The target is an ASCH domain-containing protein.

Target sequence: MKGLLIRSPWIDLILEGKKTWEIRGSNTKKRGRIGLIKSGSGIVYGTVNIVESKELTLDEYKNGSHLHCVSSEDTIQLPYKKTYAWVLDNPIIYDTPIPYQHPMGAVIWVDLSKALNIK

Starting binder: QKLSRKDRRFVLRTLKSVFARYPDLDIDELNEAFNEAFKRIYKVLRKSASEAEIRAIFRRLQDFLQKMSHDLEPFTLDELEEEFEKEFGQ

Predicted structure:
């Protein structure tokens, strides 16, 4: 399982089920269950399922405020030259957050199959 | 740990080469490009720094890149350089 590095407050909103669009400047081919890592924490707080990655028009970005949780005032323009919504569902919050060993050079994705290879 | 001016320029140039490809790569390809960049940086830094010093520098680089990928939307290569010099130019 791959873990995605995400900062507060965005990771919290995903885990709570309030944010179902993760806004990125690049497409992803990853699908299925991923871990959610709070950036800088060394801890996996839960998981979520990636169902698709779709490129957004400006209108879709503006109309998606309730999904990506960026306030409508801040959606005047696209945040990237190419803007993608990574569509998420089925968040799971761990009752006990799981520490992992952050691999040197991991910036976006962490290979949790090795970092959590105990129990 | 403090980077020499020569090492700072190499690191910055290496990072800019990855970010310049951002529009052409998906995120999985971009992640692989960062892994390769860190390997190249390691080979250069090991000539003048201990393993402990390199580990400390890499922790700072990882924190910086996570900040740039999440906190600064959108950014240019000039903005990347500006933020890099704030973090590592002192």
């Amino acid at each position: 399982m791959k873990g995605l590095l995400i900062r507060s407050p965005w990771i919290d909103l995903i885990l709570e089920g309030k944010k179902t669009w993760e806004i990125r400047g690049s497409n992803t081919k990853k699908r299925g269950r991923i871990g959610l890592i709070k950036s800088g924490s060394g801890i996996v707080y839960g998981t979520v399922n990636i169902v698709e990655s779709k490129e957004l028009t400006l209108d879709e970005y503006k109309n998606g405020s309730h999904l990506h949780c960026v306030s409508s005032e801040d959606t005047i323009q696209l945040p990237y030259k190419k803007t993608y919504a990574w569509v998420l569902d089925n968040p799971i919050i761990y009752d006990t957050p799981i520490p992992y060993q952050h691999p040197m050079g991991a910036v976006i994705w962490v290979d949790l199959s090795k970092a959590l290879n105990i129990k | 740990q403090k980077l020499s001016r020569k090492d700072r320029r190499f690191v910055l140039r290496t990072l800019k080469s990855v970010f310049a490809r951002y529009p052409d790569l998906d995120i999985d390809e971009l992640n692989e490009a960062f892994n390769e960049a860190f390997k190249r940086i390691y080979k250069v830094l090991r000539k003048s720094a201990s393993e402990a010093e390199i580990r400390a520098i890499f922790r700072r680089l990882q924190d910086f890149l996570q900040k740039m990928s999440h906190d600064l939307e959108p950014f240019t290569l000039d903005e990347l350089e500006e933020e890099f010099e704030k973090e590592f130019g002192q």

All structures and changes in binding described here were computed, and none was measured.

The first trial was Q66M, and predicted binding went down. Q66, in helix 3 of the binder, had rested against target L5. Methionine is similar in length but lacks the polar amide. The variant could not be placed on the target with confidence, so its contacts offered no explanation. The starting design remained the template, the best design so far and the basis for the next trial.

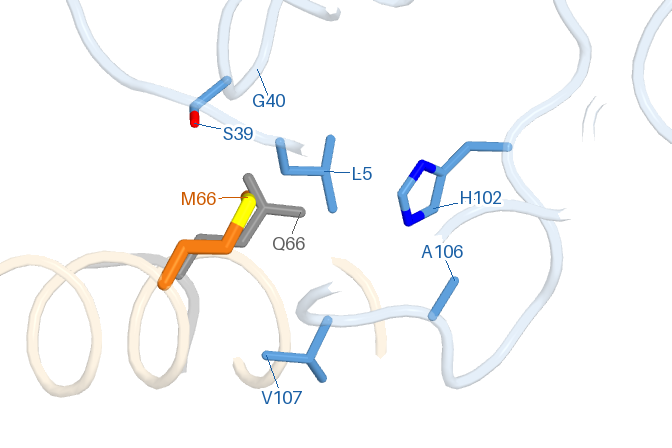
Q66M near target L5, S39 and V107, with the old side chain in gray, the new one in orange and target residues in blue. In every panel, a dashed line is a polar contact in that particular model; some don't hold up in repeat predictions, and the text doesn't count them.

The predicted effect of Q62E/S69L on binding was strongly positive. In helix 3, Q62 had only grazed the target loop from H102 to A106, whereas E62 hydrogen-bonded to H102 and the G105 backbone, both suitable donors for a carboxylate. S69 had skimmed target Y80, while L69 hydrogen-bonded to it through the binder backbone. Elsewhere, binder P23 met target K81 and binder D26 left target N27. Neither substitution was tested alone, and both entered the template.

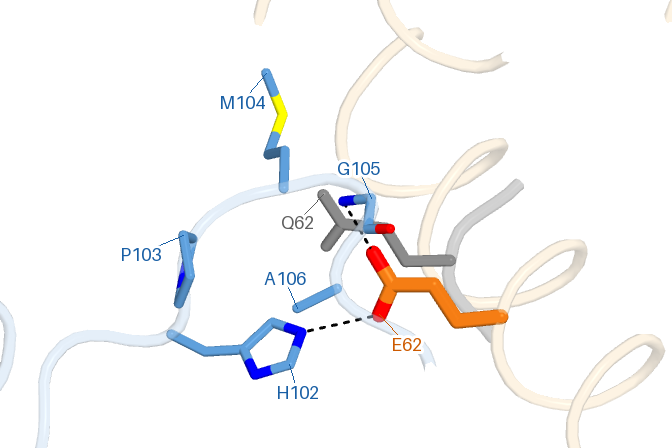
Q62E beside the target loop from H102 to A106.

Modeling suggested that, upon D28W, the binder lost much of its affinity. D28, in helix 2, had formed a salt bridge with target K30 and a hydrogen bond to target W109. Tryptophan lay against target K2 and W109 instead, and binder P23 and H70 lost their contacts with target K81 and R24, respectively. Aromatic bulk was apparently a poor exchange for the polar pairing, and D28 stayed.

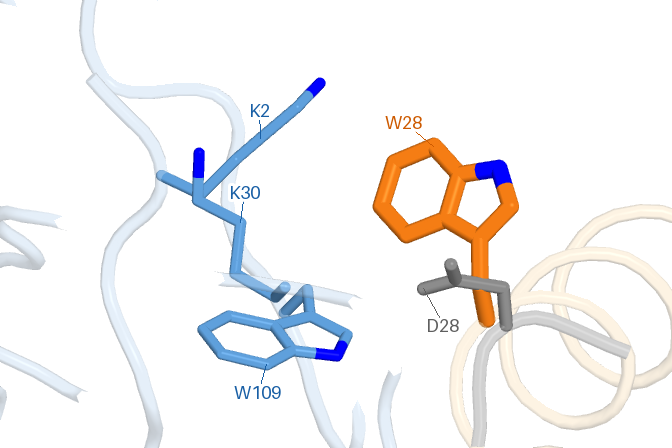
D28W with target K2, K30 and W109.

The model suggested that N31D left affinity about where it was. Both side chains at this helix 2 position sat against target I108 and W109, and aspartate also hydrogen-bonded to the W109 backbone. Their nearly identical shapes may explain the tolerance. With no clear gain, the template kept N31.

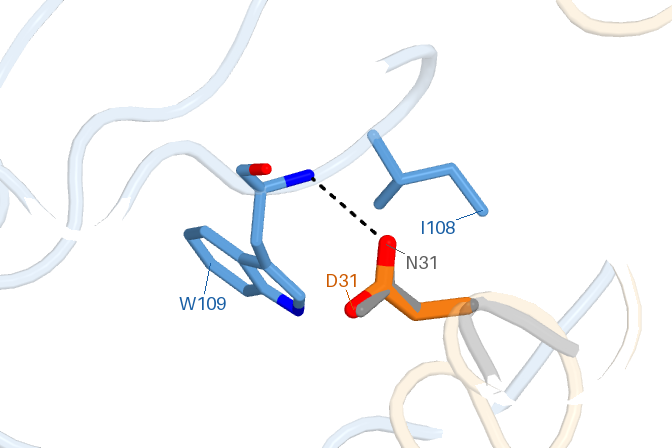
N31D next to target I108 and W109.

The predicted affinity of the N35G/Y42W variant was far lower than the template's. In helix 2, glycine gave up the faint contact of N35 with target G105, while W42 touched target M104 as tyrosine had. Binder F34 lost target V107, and binder P23 lost target K81. Glycine may have loosened the helix, but the effects of the two substitutions could not be separated, and neither was kept.

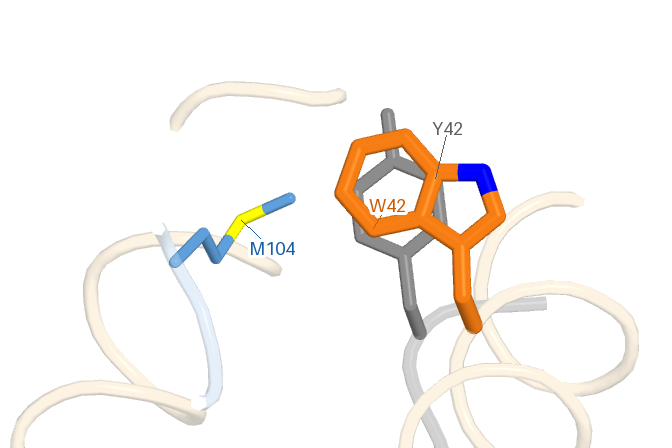
Y42W beside target M104.

Y42R, within the binding region, had a roughly neutral influence on modeled binding. Tyrosine had leaned on target M104, which arginine scarcely reached. That contact therefore seemed to contribute little, and the template was unchanged.

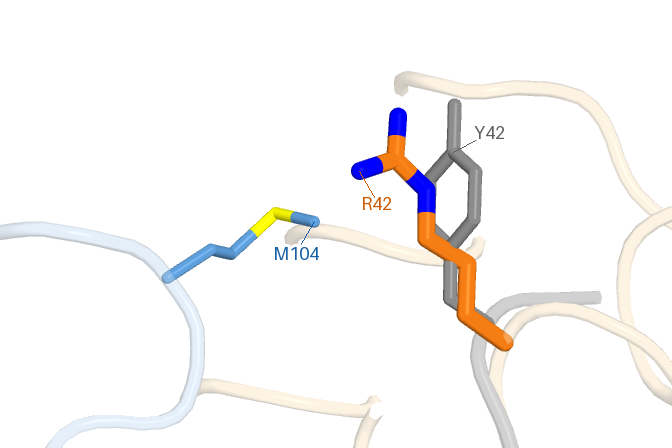
Y42R beside target M104.

With Y22N/I27H, predicted binding went down. In helix 1, N22 lost the contact tyrosine had made with target G25. In helix 2, I27 had nestled among target S26, N27, T28, W86, I108 and W109. Histidine kept the backbone hydrogen bond with target N27 and added bonds to target R24 and S26, but no longer touched W109, and several other binder contacts shifted. A polar ring may suit this partly hydrophobic site less well, although either substitution could have been responsible. Both were dropped.

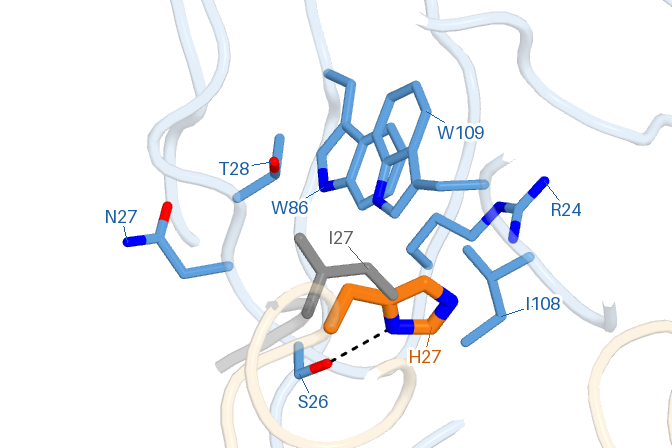
I27H among target R24, S26, N27, W86, I108 and W109.

The computed effect of Q66A on binding was negative. In the current template, Q66 hydrogen-bonded to target S39 and the backbone of target V107, whereas alanine only brushed target R7. Together with the methionine result, this suggested that the amide mattered, and glutamine stayed.

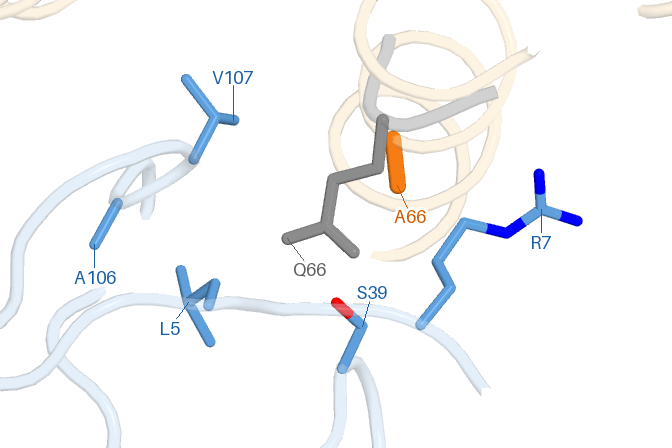
Q66A with target R7, S39 and V107.

Modeling suggested that the binder lost affinity upon L65F. Leucine and phenylalanine at this helix 3 position both contacted target V107, so the contacts did not explain the decline. The rigid ring may have fitted less comfortably, and L65 was retained.

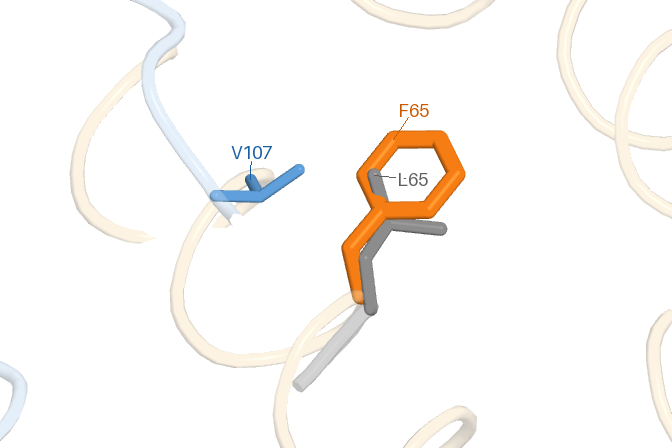
L65F against target V107.

According to the model, L30S left affinity far lower than before. L30, in helix 2, had pressed against target I108, which the small, polar serine hardly reached. The loss of hydrophobic burial was the likely cause, and the template kept leucine.

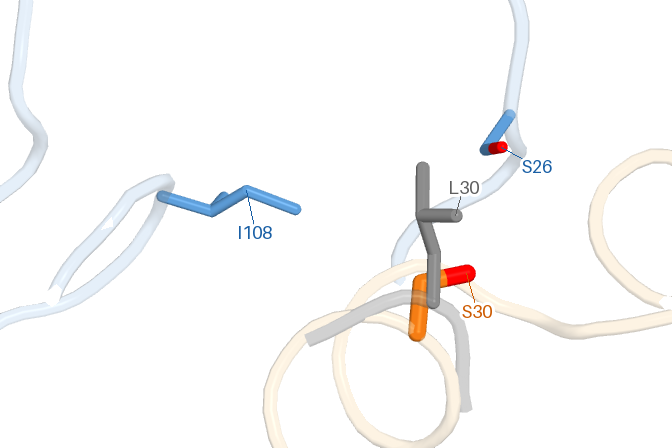
L30S near target S26 and I108.

Compared with the template, the I27L variant had much lower predicted affinity. Leucine preserved the backbone hydrogen bond with target N27 and still touched target S26, W86, I108 and W109, but it lost the close fit against target N27 and T28. A new contact between binder L69 and target I108 did not compensate. Since the two side chains differ only in where they branch, the site seemed to select for shape as well as hydrophobicity. I27 stayed.

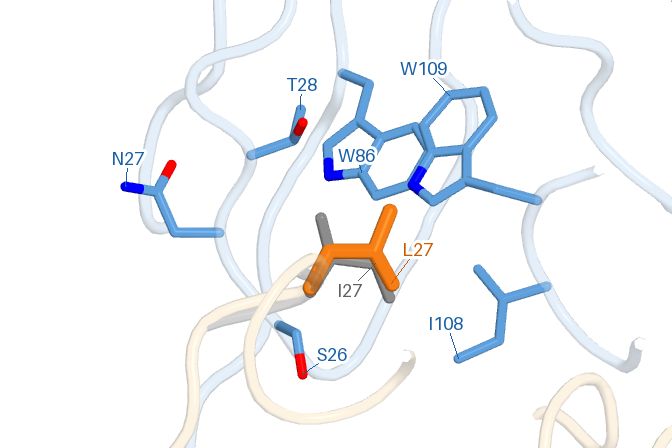
I27L among target S26, N27, T28, W86, I108 and W109.

R55M, in helix 3, was predicted to disfavor binding. Both side chains lay against target M104, and binder L69 gained a contact with target I108, so the contacts gave no clear reason for the decline. The template kept arginine.

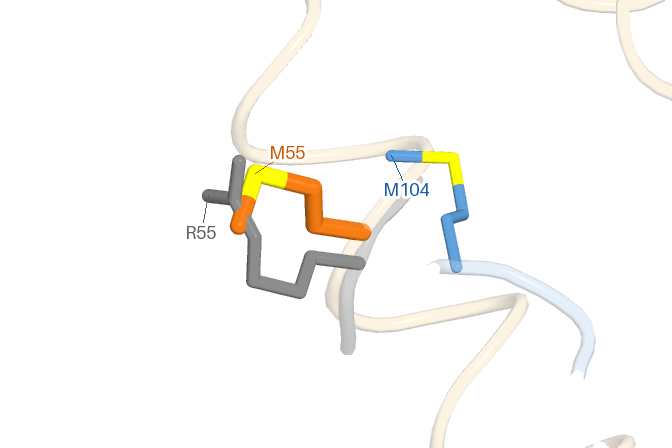
R55M beside target M104.

With N31I, predicted binding fell sharply. Asparagine had sat against target I108 and W109, but the variant gave no reliable bound structure for comparison. Given that aspartate was tolerated, a branched, nonpolar side chain may have been a poor match for a position suited to small polar ones. The substitution was discarded.

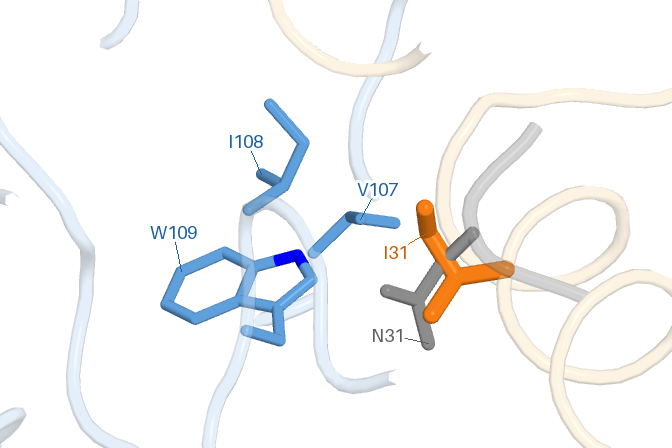
N31I near target V107, I108 and W109.

The effect of F58W on modeled binding was strongly negative. Either ring at this helix 3 position met target M104, and binder L69 picked up target I108, so no lost contact accounted for the result. The larger indole may have crowded its surroundings. F58 remained in the template.

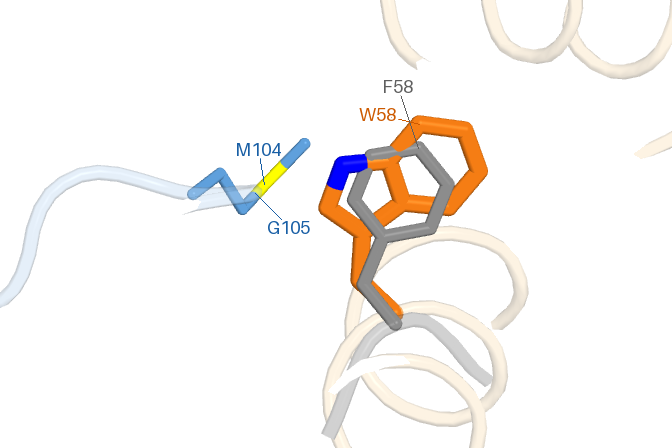
F58W with target M104 and G105.

Modeling suggested that L65Y cost the binder affinity. Tyrosine reached target I108 as well as V107, and binder I54 and F58 gained contacts with target M104 and G105, respectively. However, binder Q66 lost its hydrogen bond to target S39, and binder H70 and L72 lost packing against target R24 and I23. As with phenylalanine, a ring here seemed to fit less well than leucine, perhaps by displacing helix 3, and it was not kept.

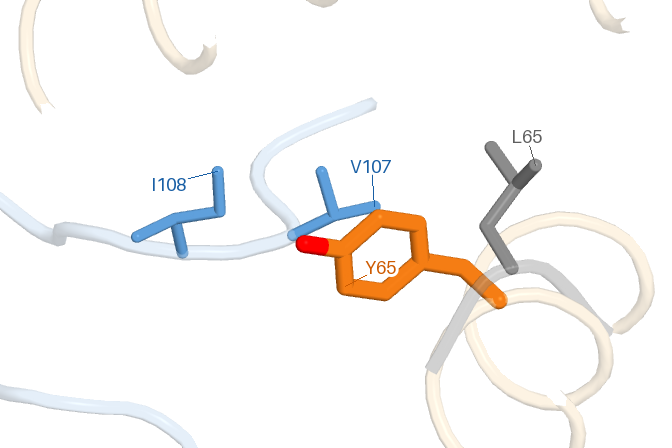
L65Y against target V107 and I108.

The model suggested that N31F left affinity lower than before. Phenylalanine still contacted target I108 and W109, and binder D26 regained target N27, so the contacts alone did not explain the loss. The result was consistent with a preference for a small polar residue, and N31 stayed.

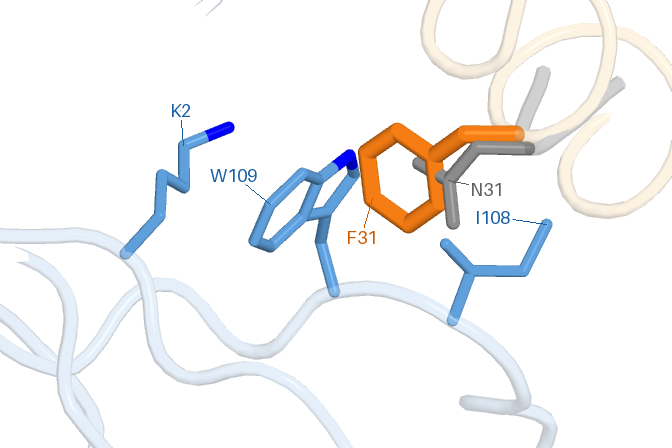
N31F with target K2, I108 and W109.

The H70Q variant's affinity appeared, in the model, higher than the template's. H70, in helix 3, had touched and hydrogen-bonded to target R24. Glutamine instead bonded to the backbone of target L5 and R7 while lying against target I6, R7 and R24. Nearby, binder L69 met target I108, and the backbone of binder L72 bonded to target Y80. A flexible amide that both donates and accepts hydrogen bonds probably matched this stretch of backbone better than the ring did. H70Q joined the template.

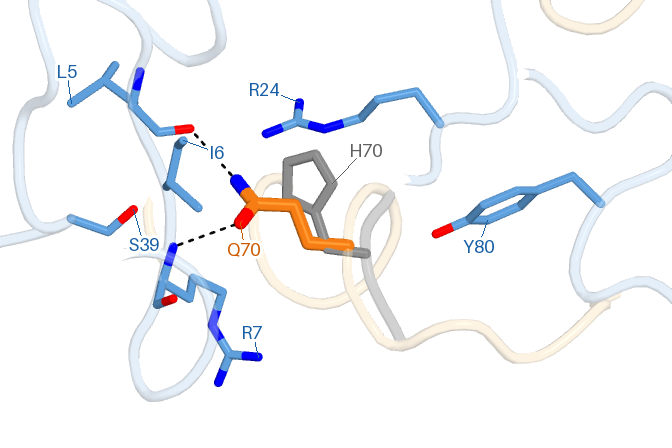
H70Q among target L5, I6, R7, R24 and Y80.

K67G, in helix 3, had an essentially neutral influence on predicted binding. Lysine had rested against target R7, bringing like charges together, while glycine made almost no contact. Relief of that repulsion may have been offset by lost packing or a less stable helix. The template kept K67.

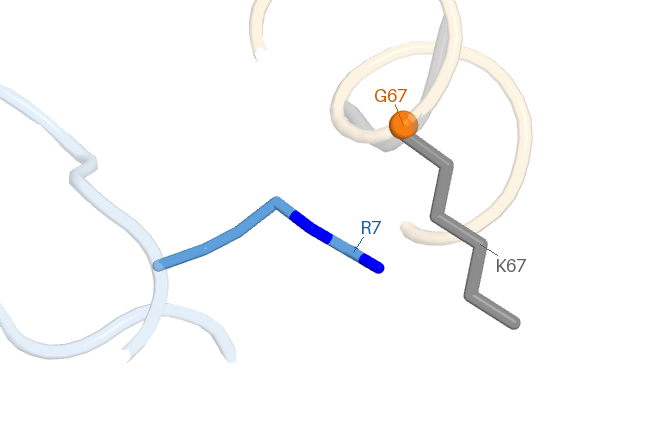
K67G beside target R7.

The best design overall carried Q62E/S69L/H70Q. It was predicted to bind far better than the starting design, and its interface was modeled with confidence.

Final binder: QKLSRKDRRFVLRTLKSVFARYPDLDIDELNEAFNEAFKRIYKVLRKSASEAEIRAIFRRLEDFLQKMLQDLEPFTLDELEEEFEKEFGQ

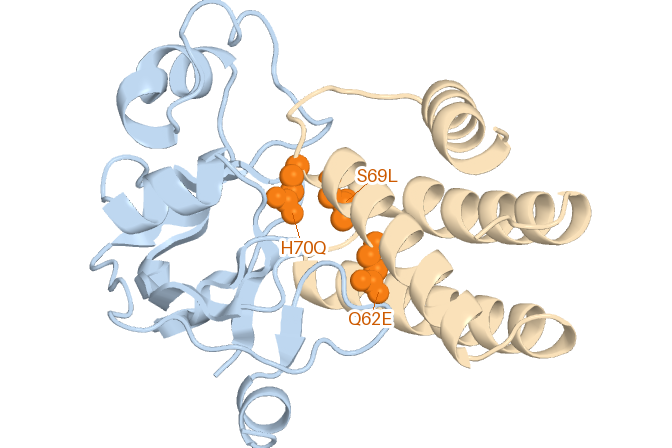
The final complex, with the target in pale blue, the binder in pale orange and the Q62E/S69L/H70Q side chains as orange spheres.

For this target, the predictions favored a closely fitted hydrophobic surface along target M104 to W109. On the binder, this meant isoleucine at 27, leucine at 30 and 65, and phenylalanine at 58, with F34 and F38 also in contact but never varied. Around that surface they favored specific polar partners: D28 for target K30 and W109, asparagine or aspartate at 31, Q66 for target S39, and Q70 for the backbone of target L5 and R7. Binder E62, facing target H102 and G105, was favored together with L69, and arginine was preferred to methionine at 55. Binder positions 42 and 67 tolerated arginine and glycine, respectively.

The predictions argued against larger rings at binder positions 58 and 65, a small polar residue at 30, altered branching at 27, and nonpolar replacements at 28, 31 and 66. Across the series, matching shape and hydrogen-bonding partners served predicted binding better than adding hydrophobic bulk.